Scientist: What surface does this nanobody cover on its target, a leucine-rich repeat protein from Cupressales? Here are the sequences.

Target: MAASTPSTWIFVYSLVAGFVIGNLLSTPCHANEEGDALIDVKNMMHDPQNVLQSWDPSLVDPCTWFRITCDNNGRVTRIDLALSGLSGTLSPRIGDLPNLQYLHLFRNSLSGNLPTSLGKLKNLIALTVNGNKFSGNIPTSITQLSHLRFLDLSDNQLSGPVPTGGSLSRFGYDR

Starting nanobody: QVQLQESGGGLVQPGGSLRLSCAASGTFFIILLMGWYRQAPGKERELVASITYRGRTKYAESVEGRFTISRDNVKNTLYLQMNSLKPEDTAMYYCRDIIDDSWGQGTQVTVSS

Colleague: It covers a run of neighboring strands and their loops, where aromatic side chains such as the target's Tyr102, Phe106 and Phe150 lie among charged ones such as Arg78, Arg107 and Asp152. The structures are computed, so every effect on binding is a prediction rather than a measurement. Numbering is sequential along each chain, not an antibody scheme.

Scientist: For the first step, does L32Y/Y53E damage binding?

Colleague: It doesn't; predicted binding improves. In CDR1, Leu32 packs against the target's His104, Thr128 and Phe150, whereas Tyr32 lies against Phe106, Thr128 and Asp152 and hydrogen-bonds to that aspartate. In CDR2, Glu53 keeps the old tyrosine's contact with Phe106, adding a salt bridge to the target's Arg107 and a hydrogen bond to its Asn130. The pose shifts. Both side chains seem to find polar partners, though their contributions can't be separated here. This becomes the working design.

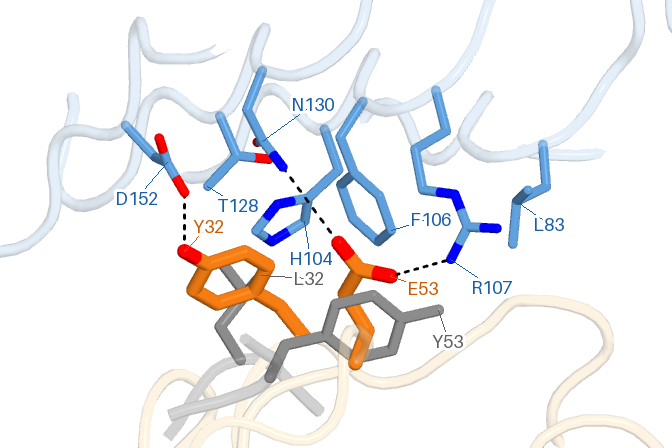
L32Y/Y53E, with old side chains gray, new ones orange and target residues blue, including Phe106, Arg107, Asn130 and Asp152. Only one of the repeated predictions is pictured each time, with dashes for its possible hydrogen bonds; only those that persist from model to model count as bonds in the text.

Scientist: Does Y32R gain or lose affinity against that working design?

Colleague: It is predicted to lose a great deal, with no reliable pose. Arginine could in principle pair with the target's Asp152, but its flexible chain probably can't replace the tyrosine ring against Phe106 and Thr128. Tyr32 stays.

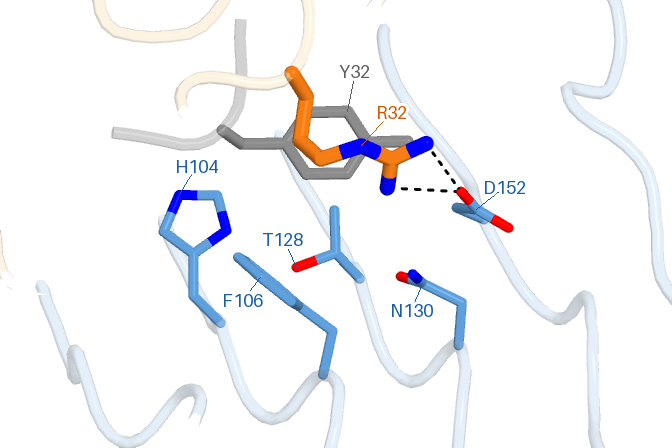
Y32R beside the target's Phe106, Thr128 and Asp152.

Scientist: How would F29I change the interaction?

Colleague: It likely wouldn't, going by the prediction. Phe29 in CDR1 rests on the target's Arg78 and Asp80, while isoleucine only grazes Arg67. A ring against those charged residues apparently adds little. The mutation isn't kept.

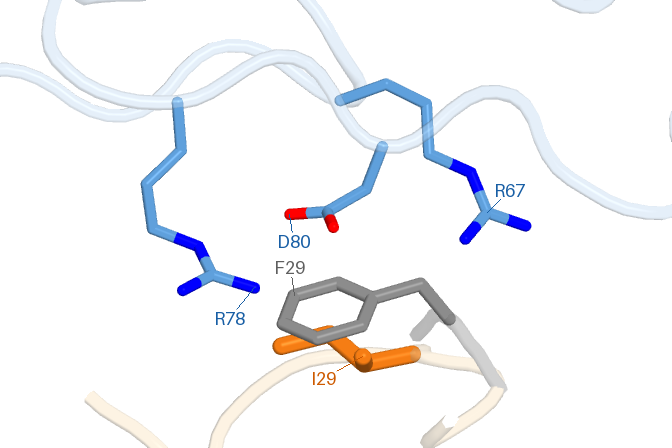
F29I with the target's Arg67, Arg78 and Asp80.

Scientist: Imagine a version differing only by E53Y/I99E. How would its affinity compare?

Colleague: Its predicted affinity is lower. Tyr53 packs on the target's Leu83 and Phe106 but gives up the bonds to Arg107 and Asn130. In CDR3, Ile99 sits against the target's Tyr102, His104, Ala126 and Phe150; glutamate keeps Phe150 and hydrogen-bonds to His104 and, through its backbone, Tyr102. The pose shifts, and the binder's Asp100 loses its salt bridge to the target's Arg78. The lost charge pairs may outweigh the new bonds, but either mutation could be responsible. Neither is kept.

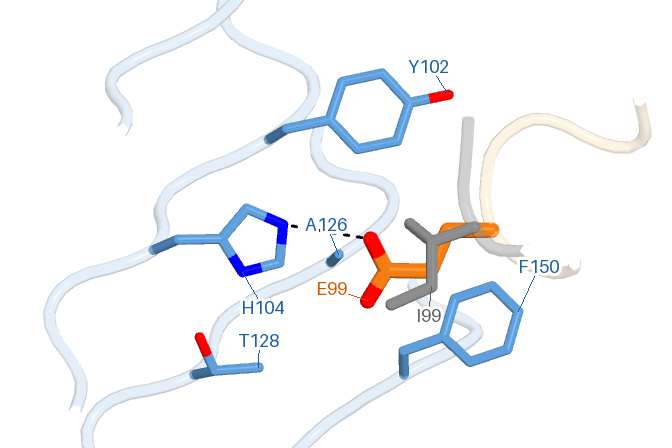
I99E among the target's Tyr102, His104, Ala126 and Phe150.

Scientist: Does E53G harm binding?

Colleague: It does; predicted binding suffers badly, and the model finds no dependable pose. Glycine has no side chain to meet the target's Phe106, Arg107 or Asn130, and it may also loosen CDR2. Glu53 remains.

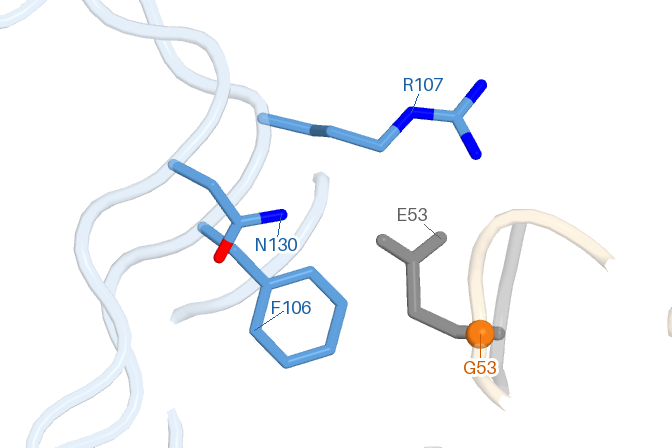
E53G laid onto the earlier design's pose, near the target's Phe106, Arg107 and Asn130.

Scientist: Is affinity gained or lost with F28W?

Colleague: Neither; computed affinity is about the same. Phe28 in CDR1 leans on the target's Phe66, and tryptophan reaches Arg67 as well. This loop seems to have room for the larger ring without rewarding it, so Phe28 stays.

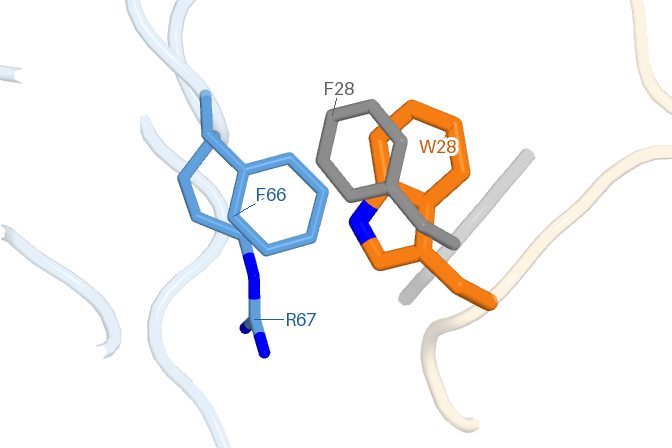
F28W against the target's Phe66 and Arg67.

Scientist: What would R54Y do to the interaction?

Colleague: The prediction shows little change. Arg54 in CDR2 packs against the target's Arg107 and forms a salt bridge with Asp155. Tyrosine hydrogen-bonds to Asp152 instead, the pose shifts, and the binder's Leu33 meets the target's Tyr173. It looks like an even trade, and the working design is unchanged.

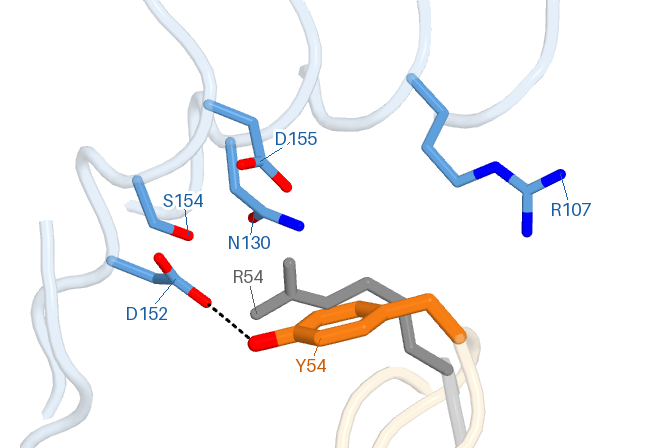
R54Y near the target's Arg107, Asp152 and Asp155.

Scientist: Suppose the only difference is E53I. How does affinity compare?

Colleague: It is predicted to be far lower, with no convincing pose. Isoleucine offers a nonpolar surface for the target's Phe106, but can't bond with Arg107 or Asn130. Together with the glycine result, that suggests the acidic group matters as well as the bulk. Glu53 stays.

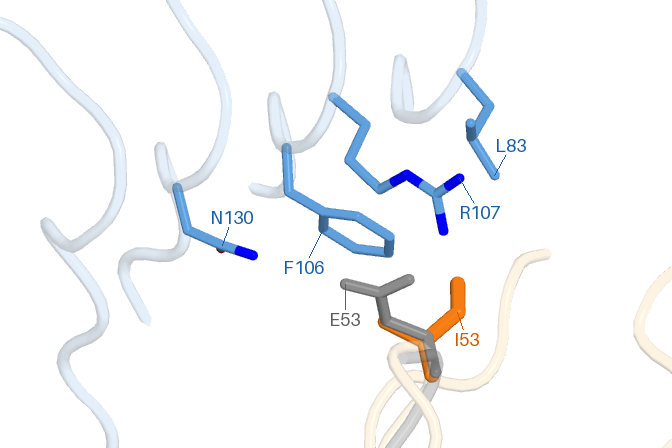
E53I laid onto the earlier design's pose, beside the target's Leu83, Phe106, Arg107 and Asn130.

Scientist: Does I30G/I98Y damage binding?

Colleague: It does, severely, in the prediction, and the pose becomes uncertain. Ile30 in CDR1 packs against the target's Leu83 and Phe106, a hydrophobic contact glycine can't supply. Ile98 in CDR3 only brushes the target's Phe150, and tyrosine might crowd that spot. Either could cause the loss, and both isoleucines remain.

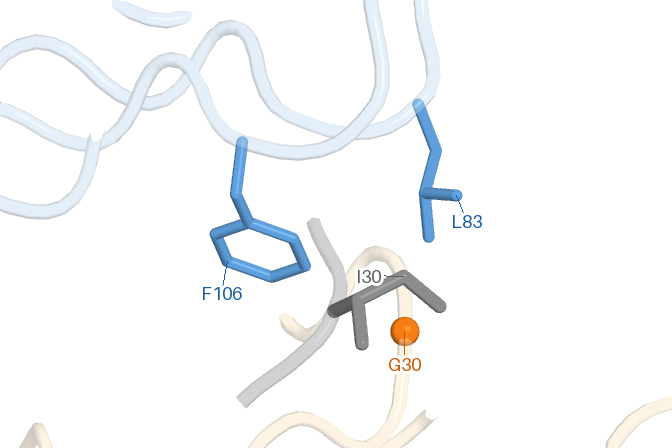
I30G by the target's Leu83 and Phe106.

Scientist: Does F28W/Y32R gain or lose affinity?

Colleague: It loses heavily in the model, which yields no trustworthy pose. Alone, F28W is predicted to be neutral and Y32R very damaging, so the likely cause is removing the tyrosine from the target's Phe106, Thr128 and Asp152. A larger ring at binder position 28 doesn't compensate, and the pair is dropped.

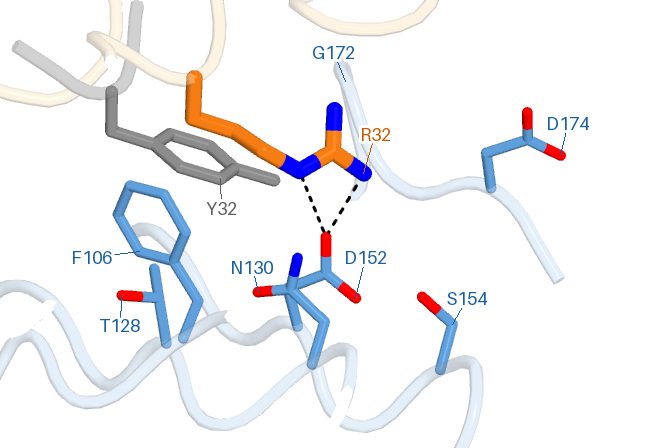
Y32R, from the F28W/Y32R variant, near the target's Phe106, Thr128 and Asp152.

Scientist: How would Y32E/D100N change the interaction?

Colleague: It is expected to weaken it greatly, and no pose is well supported. Glu32 would replace the ring with a negative charge near the target's Asp152. In CDR3, neutral Asn100 couldn't maintain the salt bridge to the target's Arg78. Both are plausible costs, and neither mutation is carried forward.

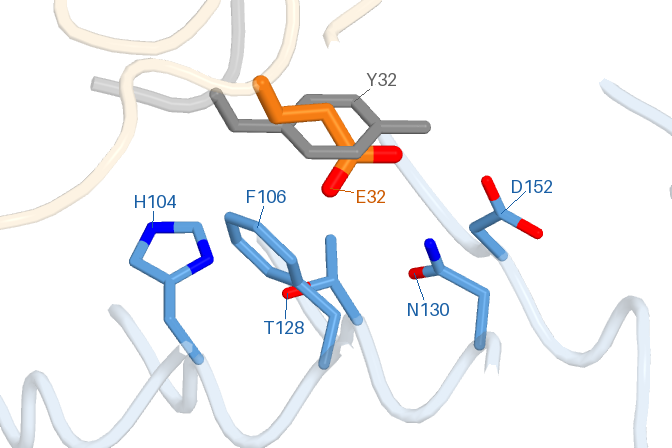
Y32E near the target's Phe106, Thr128 and Asp152.

Scientist: Imagine changing only F29A. Where does affinity stand?

Colleague: Higher than the working design's, by prediction. The ring's contacts with the target's Arg78 and Asp80 go, alanine just skims Arg67 and Ala82, and the binder's Gln1 now touches the target's Thr69. Those contacts don't readily explain the gain. Since isoleucine makes no clear difference, a small side chain may simply let CDR1 settle more easily. Ala29 joins the working design.

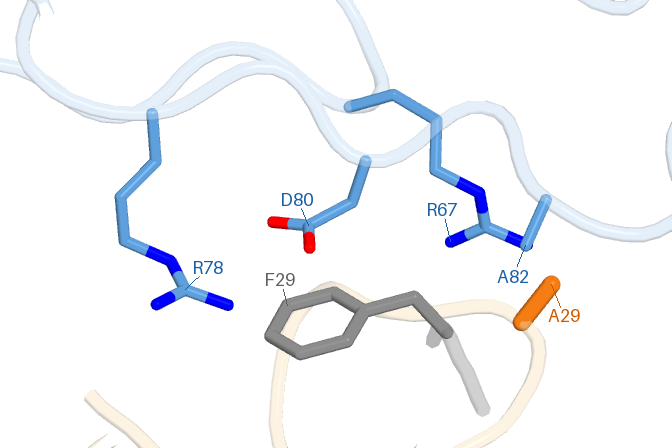
F29A with the target's Arg67, Arg78, Asp80 and Ala82.

Scientist: Does T27N/I99A hurt binding?

Colleague: It doesn't; modeled binding improves. Thr27 in CDR1 makes only glancing contact with the target's Arg67, Thr69 and Asp80, whereas asparagine packs against Arg67 and hydrogen-bonds to its backbone. Ala99 keeps Ile99's contact with the target's Phe150 but leaves Tyr102, and the binder's Asp100 gains a hydrogen bond to the target's His104. The amide may secure CDR1 while alanine makes room in CDR3. The credit can't be divided, and both are kept.

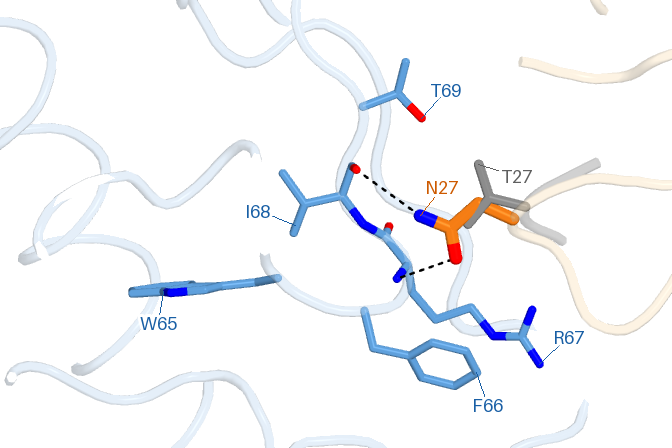
T27N beside the target's Phe66, Arg67 and Thr69.

Scientist: On this working design, does R54Y gain or lose affinity?

Colleague: It gains predicted affinity. The salt bridge to the target's Asp155 disappears, and tyrosine lies only lightly against Arg107, Asn130 and Asp152. Elsewhere, the backbone of the binder's Asn27 gains a hydrogen bond to the target's Arg78. The local contacts don't account for the improvement, and since the same mutation is neutral earlier, its effect seems to depend on the rest of the binder. Tyr54 is adopted.

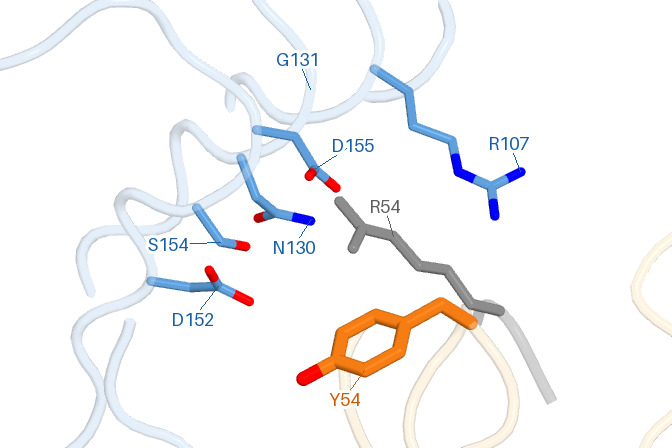
R54Y near the target's Arg107, Asn130, Asp152 and Asp155.

Scientist: How would S50F/E53F affect the interaction?

Colleague: It would weaken it sharply, the model predicts. Ser50 in CDR2 grazes the target's Tyr173, while Phe50 finds no consistent partner. Phe53 lies against the target's Phe106, Arg107 and Asn130, but without the salt bridge or hydrogen bond. The binder's Asn27 also loses its bond to Arg78. That fits the other replacements of Glu53, although Phe50 may share the blame. Neither is kept.

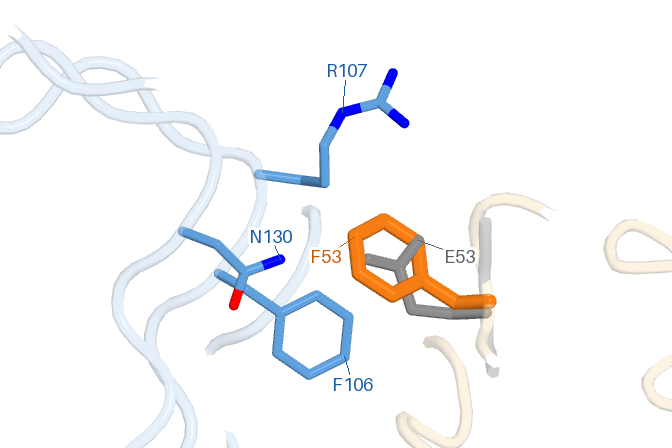
E53F against the target's Phe106, Arg107 and Asn130.

Scientist: Picture a version differing only by Y32Q. How does its affinity compare?

Colleague: Far lower, as computed. Glutamine still hydrogen-bonds to the target's Asp152 and touches Phe106, but trades Thr128 for Phe150. Although the binder's Tyr54 now packs on Arg107, its Asn27 loses the bond to Arg78, Glu53 the bond to Asn130, and Ile98 its contact with Phe150. The hydrogen bond alone seems insufficient; the rigid ring probably helps hold the surrounding loops in place. Tyr32 stays.

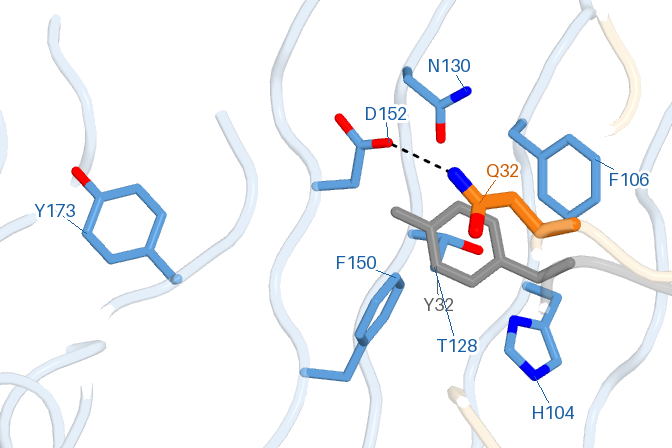
Y32Q among the target's Phe106, Thr128, Phe150 and Asp152.

Scientist: Which design comes out best overall?

Colleague: The one carrying T27N/F29A/L32Y/Y53E/R54Y/I99A. It is predicted to bind far better than the starting nanobody, with a confidently modeled interface.

Final nanobody: QVQLQESGGGLVQPGGSLRLSCAASGNFAIIYLMGWYRQAPGKERELVASITEYGRTKYAESVEGRFTISRDNVKNTLYLQMNSLKPEDTAMYYCRDIADDSWGQGTQVTVSS

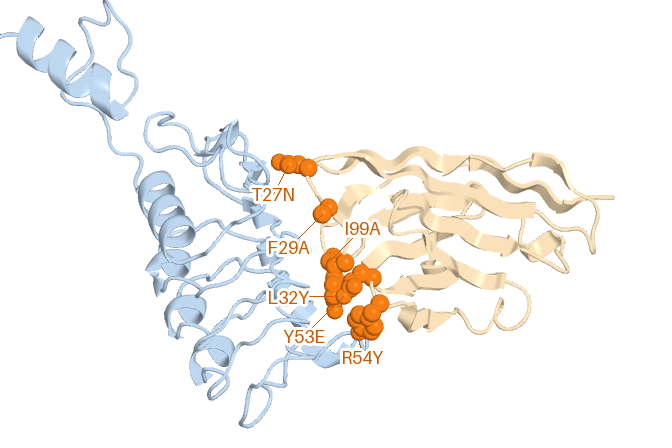
The whole final complex, with the target pale blue, the binder pale orange and the side chains that differ from the start as orange spheres.

Scientist: So what does this target want from a binder?

Colleague: The predictions favor tyrosine at binder position 32, with its ring on the target's Phe106 and Thr128 and its hydroxyl toward Asp152, and glutamate at 53, bonding with Arg107 and Asn130. They favor a small residue at 29 and, in the final context, tyrosine at 54. Asn27, which meets the target's Arg67, and Ala99 are supported only as a pair.

The modeled interface also rests on hydrophobic side chains: the binder's Ile30 on the target's Leu83 and Phe106, and its Leu33, Ile98 and Ala99 on Phe150. The binder's Asp100 pairs with the target's Arg78 and His104, despite sitting near the like charge of Asp80.

The predictions argue against flexible polar or charged replacements at 32 and against removing the acid at 53. Changes to Ile30, Ile98 or Asp100 deserve caution, though the evidence there comes only from paired mutations.